A histidine on a strand of the target, an SMI1/KNR4 family protein from Rhizobiaceae, offers a binder a ring that can both nestle against side chains and form hydrogen bonds. The site around it mixes hydrophobic side chains with accessible backbone.

The target sequence: MPIITTKDGRNINSEHVAQYTTLRSGSVKFLLSTGGEYIAEPYAEDISEFFIPVIPANPGFVAVFAERWNDGRFYYRERSVIAWRLCPAGAYPVFEGYSGDGDDYAVIIDPAGGVFDSDHNLYSTLDDWKREYEAEANQRESASSDVALSKAA

The starting design, an 89-residue minibinder: SSSAEKAKEFLKEFKKALKELKKKAKDKELIKEIDEAFAIAKKYEKNVKKHPKVFAPPDSSYVQYMILGLNPILKILREEYEALEAAAQ

Structure prediction before any mutation:
């Protein structure tokens, strides 16, 4: 449940807000579901993100994070998808635990074993996607080497 | 009763709604967003054809995910249209 912090030290649970109005001063008038009203200036400049719906994901969705190391080896890590954030651009995964600044997942595995990416490409298995991902990354490395060799010739 | 039939029907209705909205739209940026939504729907149609195992279960979680992601897109596009029409009066 998102908490909106305000400059006067209040913590407002967005799930308890029935309505809000942004005033010209930059303060926000919050009408709570219980009927209480608060006027406060939030730290966030745009509080609309606190009201984006989050819906529990069906069990079994797993996000895969992929990393190619300098020595050409590939590392894969998995995190459970526990919810979907329903943004205007689509449903975005919410992961179990901290996702960090480098939070770009490579693909998501659905409970039936299908694998999809953020561009809506679908693969039949994780191995099918890994083969394509690794081949593409290796081709980029080979192309870079070929350009370097061409210059030396 | 497979989820593939449910997905195809949803995508057909989704595209129909986008086409109807595009006919009314005048704003260049809105039209571009509608076309992007068409492109997403076309990718899902390709996925239904190419990956029958994902759509075989009658309650496919992938189909539920698809619907969950596509419905807000259509809602927002309609709201943008209404807001632009109101501003033009």
């Amino acid at each position: 449940m998102p908490i909106i912090t305000t400059k006067d030290g209040r913590n407002i649970n967005s799930e308890h807000v029935a309505q809000y109005t942004t005033l010209r001063s930059g303060s926000v008038k919050f009408l709570l579901s219980t009927g209480g009203e608060y006027i406060a200036e939030p730290y966030a400049e745009d509080i609309s993100e606190f009201f984006i719906p989050v819906i529990p994901a069906n069990p079994g969705f797993v996000a895969v994070f992929a990393e190619r190391w300098n020595d050409g080896r590939f590392y894969y890590r998995e995190r459970s998808v526990i919810a979907w954030r329903l943004c205007p651009a689509g449903a975005y995964p919410v992961f179990e635990g901290y996702s960090g600044d480098g939070d770009d997942y490579a693909v998501i595995i659905d409970p039936a074993g299908g694998v999809f990416d953020s561009d809506h490409n679908l693969y039949s298995t994780l191995d099918d996607w890994k083969r394509e991902y690794e081949a593409e990354a290796n081709q980029r490395e080979s192309a870079s080497s070929d350009v370097a060799l061409s210059k030396a010739a | 009763s497979s989820s593939a039939e449910k997905a195809k029907e949803f995508l057909k209705e989704f595209k129909k709604a986008l086409k109807e909205l595009k006919k009314k739209a005048k704003d260049k940026e809105l039209i571009k967003e509608i076309d992007e939504a068409f492109a997403i729907a076309k990718k899902y149609e390709k996925n239904v054809k190419k990956h029958p195992k994902v759509f075989a279960p009658p309650d496919s979680s992938y189909v539920q995910y698809m619907i969950l992601g596509l419905n807000p897109i259509l809602k927002i596009l309609r709201e943008e249209y209404e807001a632009l029409e109101a501003a033009a009066q």

The binder's second helix lies against that histidine, His120, while its fourth helix covers the target's Trp84, Leu86 and Phe116. All structures and effects here come from a computational model, so they are plausible but untested by experiment. Each variant mutates the baseline, the best binder so far, and is compared with it.

## Variant 1: position 73

Glutamate goes in place of Ile73, a fourth-helix residue that grazes the target's Pro88 and Ala89. The mutation is predicted to be very harmful. No reliable binding arrangement emerges, perhaps because a charged group is poorly accommodated beside this nonpolar loop.

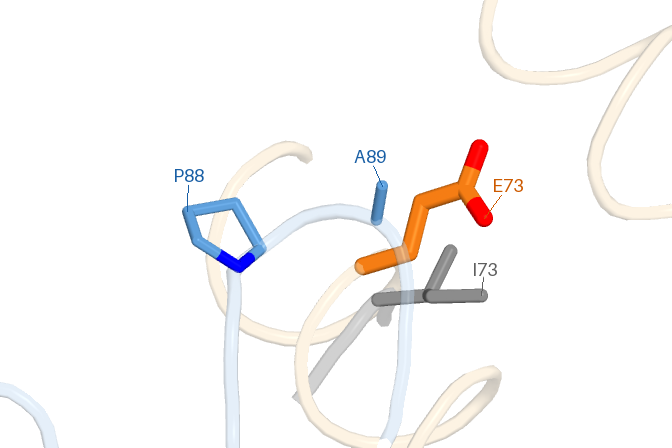
Glutamate (orange) in place of Ile73 (gray), overlaid on the baseline pose, with the target's Pro88 and Ala89 (blue). In every panel, a dashed line is a polar contact in that particular model; a bond that most other predictions lack is treated as absent in the text.

## Variant 2: position 47

Serine goes in place of Asn47, which reaches from the second helix to hydrogen-bond with the target's His120 backbone and touch its Leu122. Expected affinity falls sharply. The model cannot place the binder with confidence, and serine is probably too short to reach that backbone.

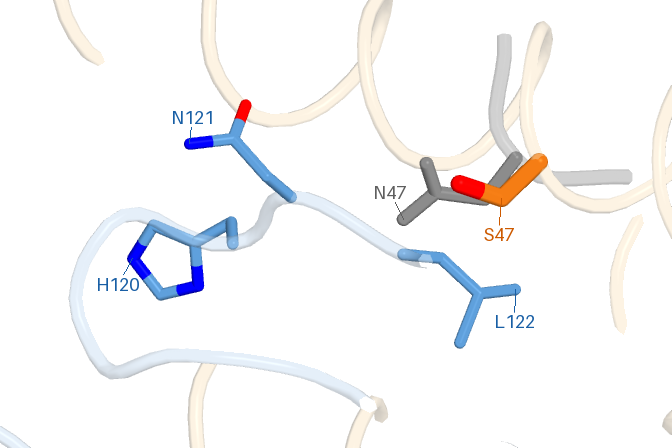
Serine in place of Asn47, with the target's His120, Asn121 and Leu122.

## Variant 3: position 68

This variant has phenylalanine in place of Leu68, a fourth-helix residue resting against the target's Ile55, Trp84 and Leu86. It is predicted to be harmful. The pose becomes uncertain, suggesting that a rigid ring fits this hydrophobic patch less well than leucine.

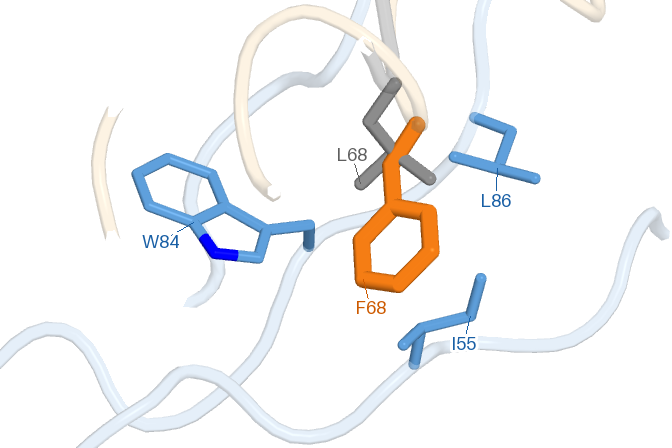
Phenylalanine in place of Leu68, with the target's Ile55, Trp84 and Leu86.

## Variant 4: position 69

Aspartate goes in place of Gly69, where the fourth helix only brushes the target's Gly90 and Ala91. This is expected to enhance affinity greatly, and it becomes the baseline. Asp69 hydrogen-bonds to the target's Ala91 backbone and to His120, which gives up its bond with the binder's Tyr44. The carboxylate likely anchors the helix to polar groups that glycine cannot reach.

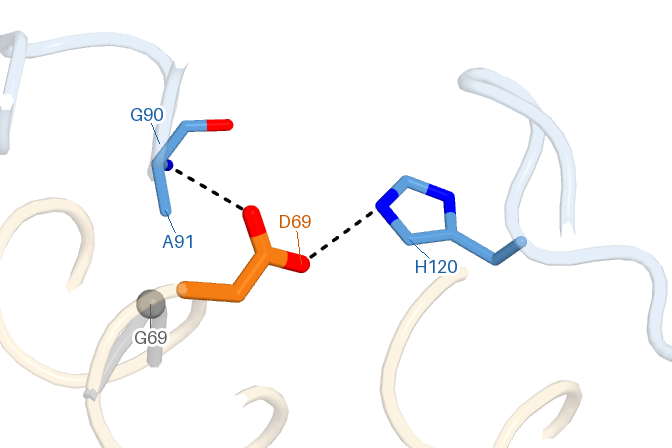
Aspartate in place of Gly69, with the target's Gly90, Ala91 and His120.

## Variant 5: position 44

Next comes tryptophan in place of Tyr44, a second-helix residue that still leans on the target's His120. The prediction is strongly harmful. No dependable complex is found, possibly because the larger ring crowds the histidine.

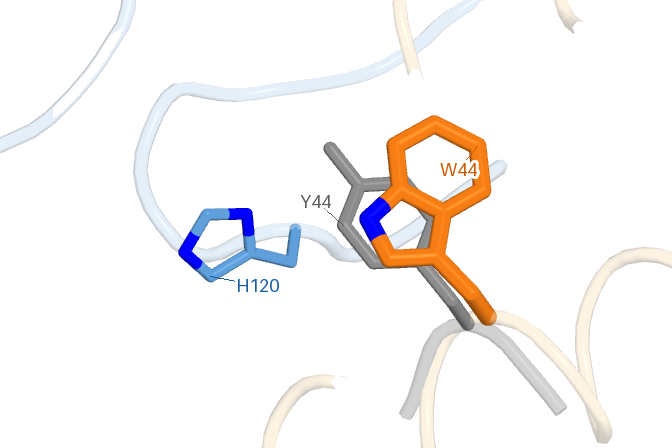
Tryptophan in place of Tyr44, with the target's His120.

## Variant 6: position 69

Asparagine goes in place of Asp69, the hydrogen-bond partner of the target's Ala91 backbone and His120. The mutation is expected to reduce affinity. Asn69 keeps the backbone bond, but His120 returns to the binder's Tyr44. Since the two side chains are similar in shape, aspartate's charge probably makes it the better partner for histidine.

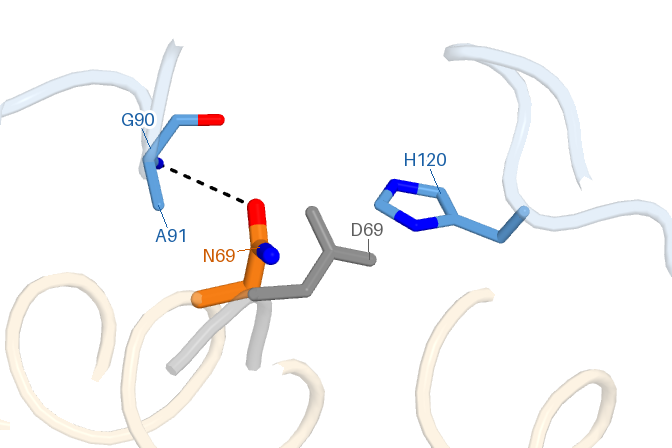
Asparagine in place of Asp69, with the target's Gly90, Ala91 and His120.

## Variant 7: position 76

Further along the fourth helix, glycine goes in place of Ile76, which lies against the target's Pro88. This is predicted to be helpful and is carried forward. Gly76 makes no lasting contact with the target, so the contacts do not explain the gain.

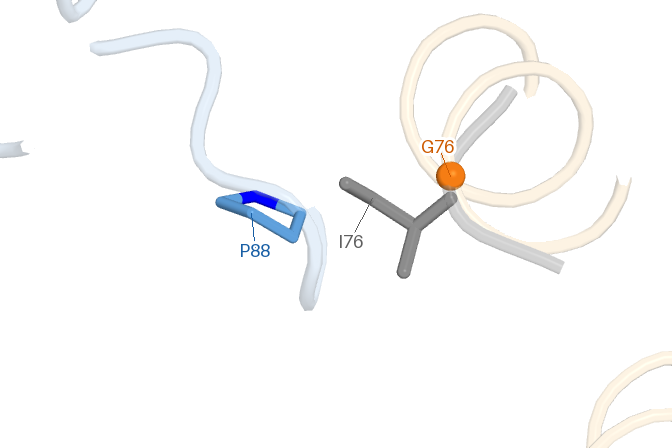
Glycine in place of Ile76, with the target's Pro88.

## Variant 8: positions 61, 72 and 73

The fourth helix receives alanine in place of Ser61, alanine in place of Pro72 and threonine in place of Ile73. Ser61 hydrogen-bonds to the target's Asn58 and sits against it, Phe61 and Pro111. Pro72 touches the target's Leu86, and Ile73 now meets its Ala89 and Gly90.

Together the mutations are expected to enhance affinity, and all join the baseline. Ala61 keeps the same neighbours without the hydrogen bond, Ala72 adds contact with the target's Gly90, and Thr73 hydrogen-bonds to its Ala89 backbone. That bond may help, as may removing a proline from a helix, but no single mutation can be credited.

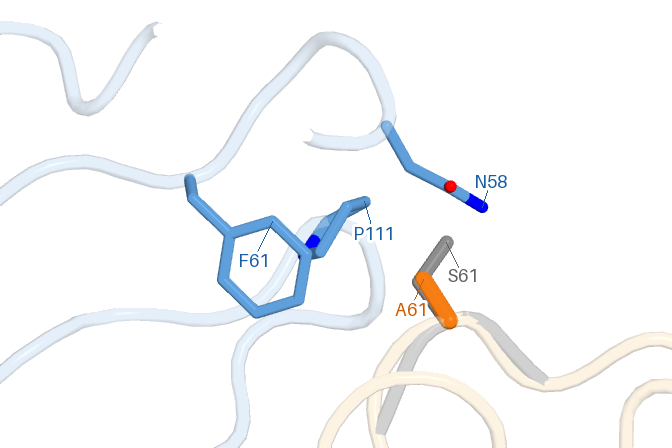
Alanine in place of Ser61, with the target's Asn58, Phe61 and Pro111.

## Variant 9: position 61

Leucine goes in place of Ala61, which sits among the target's Asn58, Phe61 and Pro111. The predicted effect is harmful. Leucine touches the same residues, but the binder's Tyr62 loses contact with the target's Asp110. The extra bulk may nudge the helix away.

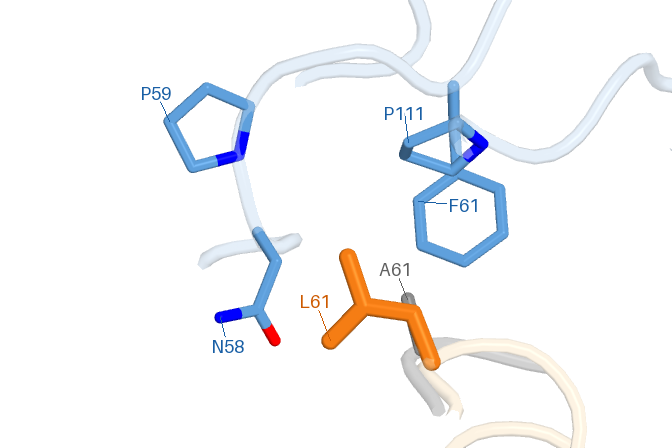
Leucine in place of Ala61, with the target's Asn58, Pro59, Phe61 and Pro111.

## Variant 10: position 44

Here glutamine stands in place of Tyr44, whose ring rests on the target's His120. The mutation is predicted to be harmless but brings no gain, so the baseline stays. Gln44 only skims the histidine, and the binder's His51 loses its hydrogen bond to the target's Ser124. An aromatic ring seems dispensable at position 44.

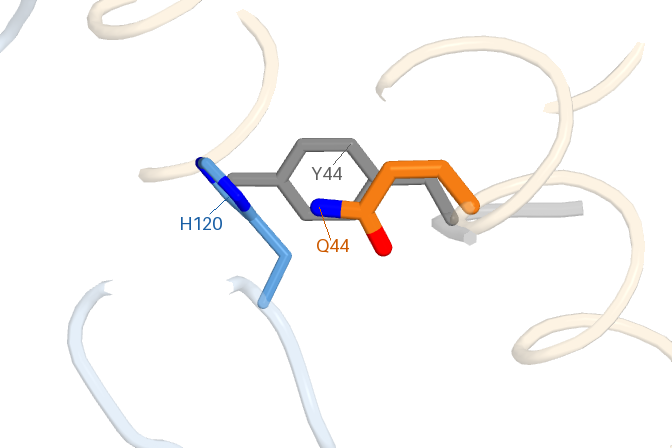
Glutamine in place of Tyr44, with the target's His120.

## Variant 11: position 47

Glutamate goes in place of Asn47, which bonds to the target's His120 backbone and touches its Leu122. Reduced affinity is expected. Glu47 retains the leucine contact but loses the hydrogen bond, while the binder's Lys43 gains contact with the target's Asn121. A likely reason is that asparagine's amide can donate a hydrogen bond to a backbone carbonyl, which a carboxylate cannot.

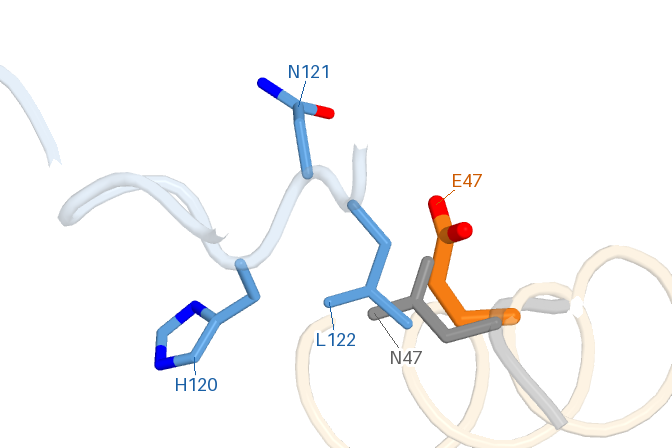
Glutamate in place of Asn47, with the target's His120, Asn121 and Leu122.

## Variant 12: position 42

This variant puts glutamate in place of Lys42, a second-helix residue with no persistent target contact. Predicted affinity is essentially unchanged, and the mutation is not kept. Glu42 also stays clear of the target, which probably explains why reversing the charge matters so little.

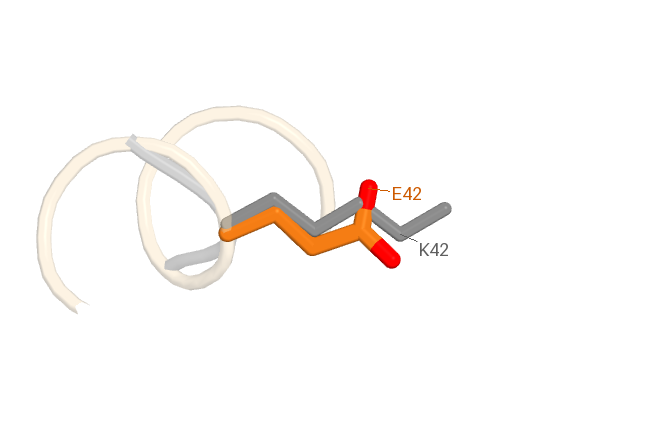
Glutamate in place of Lys42, with no target residue near enough to show.

## Variant 13: position 55

Glycine goes in place of Phe55, a third-helix residue now in only glancing contact with the target's Leu122. The change is predicted to be harmless, and the baseline stands. Gly55 has no stable target partner. The binder's His51 gives up its bonds to the target's Leu122 backbone and Ser124 and its contact with Tyr123. It instead bonds to the target's Asp110 and, along with the binder's Pro72-distant loop residue Pro52, touches the target's Gly114. These new contacts may offset the losses.

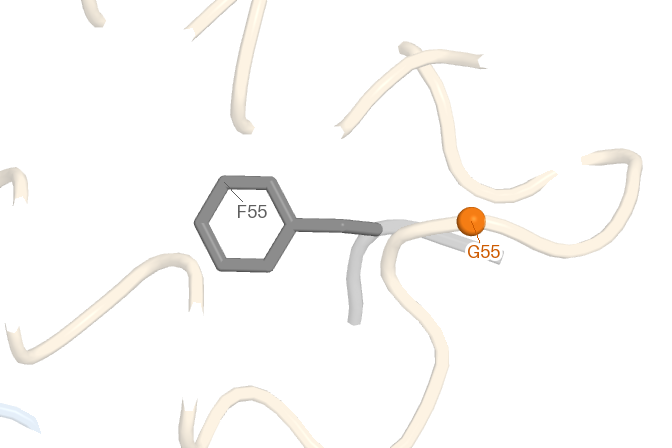
Glycine in place of Phe55, with the baseline binder overlaid on the new pose and no target residue near enough to show.

## Variant 14: positions 51, 69 and 72

This variant combines phenylalanine in place of His51, asparagine in place of Asp69 and leucine in place of Ala72. His51, in a loop, hydrogen-bonds to the target's Leu122 backbone and Ser124 and lies against Leu122 and Tyr123. Asp69 bonds to the target's Ala91 backbone and His120, and Ala72 meets its Leu86 and Gly90.

The combination is expected to reduce affinity. Phe51 keeps its neighbours but no hydrogen bonds, Asn69 loses the target's His120, and both Leu72 and the binder's Leu68 reach the target's Ala91. The binder's Val54 leaves the target's Leu122, and Thr73 of the binder loses its backbone bond. Lost hydrogen bonds plausibly outweigh the added packing, though only Asn69 has been examined alone.

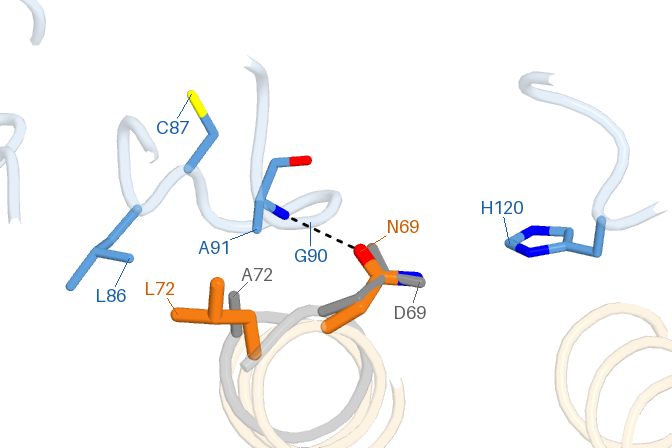
Leucine in place of Ala72 and asparagine in place of Asp69, with the target's Leu86, Cys87, Gly90, Ala91 and His120.

## Variant 15: position 64

Asparagine goes in place of Gln64, which hydrogen-bonds from the fourth helix to the target's Asn58. The predicted effect is neutral, so glutamine stays. Asn64 makes the same bond, suggesting that either amide can reach.

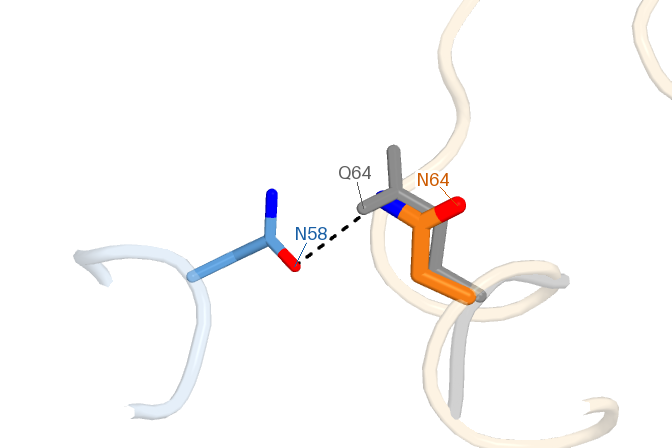
Asparagine in place of Gln64, with the target's Asn58.

## Variant 16: position 51

Leucine goes in place of His51, which engages the target from Leu122 to Ser124 through packing and hydrogen bonds. This is predicted to be very harmful. Leu51 has no sustained target contact, the binder shifts, and its Tyr62 parts from the target's Asp110 and Leu122. Histidine's polar ring likely helps hold the binder in register.

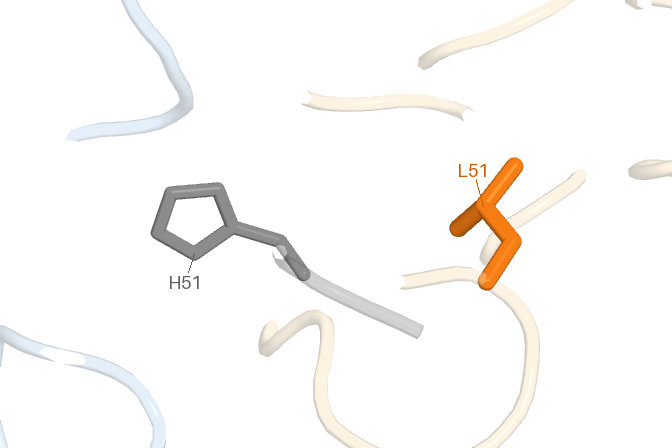
Leucine in place of His51, with the baseline binder overlaid on the new pose and no target residue near enough to show.

## Variant 17: positions 62, 68 and 72

The mutations are phenylalanine in place of Tyr62, tyrosine in place of Leu68 and proline in place of Ala72, all on the fourth helix. Tyr62 touches the target's Asp110, Phe116 and Leu122, Leu68 its Trp84, and Ala72 its Leu86 and Gly90.

A large loss of affinity is expected. Phe62 keeps its partners, Tyr68 adds the target's Ile55 and Leu86, and Pro72 loses the target's Gly90. The binder's Thr73 switches its bond from the target's Ala89 backbone to that of Pro88. A ring at 68, unfavorable in variant 3, and a helix-straining proline may both contribute, but their effects cannot be separated.

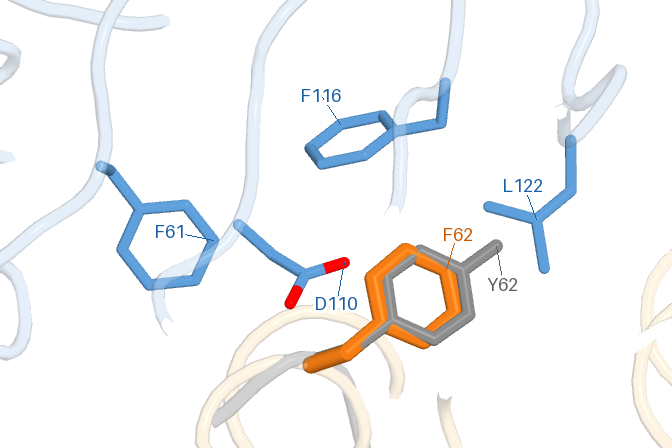
Phenylalanine in place of Tyr62, with the target's Phe61, Asp110, Phe116 and Leu122.

## What the target wants

The best design is variant 8, carrying Ala61, Asp69, Ala72, Thr73 and Gly76. It is predicted to be far better than the start, with a confidently modelled interface.

Its sequence: SSSAEKAKEFLKEFKKALKELKKKAKDKELIKEIDEAFAIAKKYEKNVKKHPKVFAPPDSAYVQYMILDLNATLKGLREEYEALEAAAQ

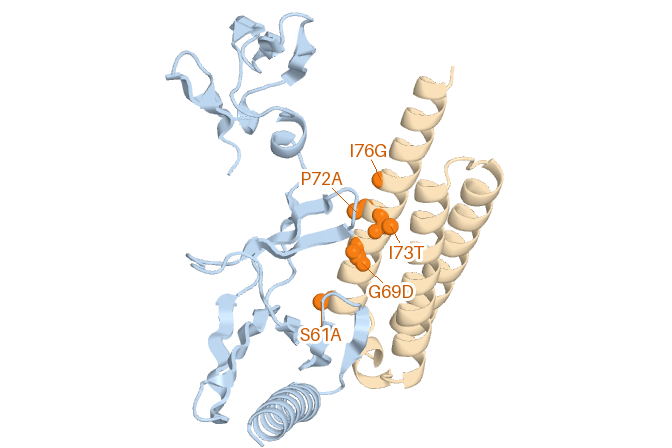
The final complex, with the target pale blue, the binder pale orange and side chains that differ from the start as orange spheres.

The predictions favor polar side chains that reach the target's backbone: aspartate at binder position 69 for the target's Ala91 and also its His120 ring, asparagine at 47 for its His120 backbone, and histidine at 51 for its Leu122. Alongside these, the binder's Tyr62, Tyr65 (never varied) and Leu68 cover the hydrophobic surface around the target's Trp84 and Phe116. Alanines at 61 and 72 with threonine at 73 are favored as a set, and glycine is preferred to isoleucine at 76.

Binder positions 42, 55 and 64 tolerate the mutations tried, and 44 accepts glutamine. The predictions argue against extra bulk at 44, 61 and 68, glutamate at 73, and replacements that sacrifice hydrogen bonds at 47, 51 or 69.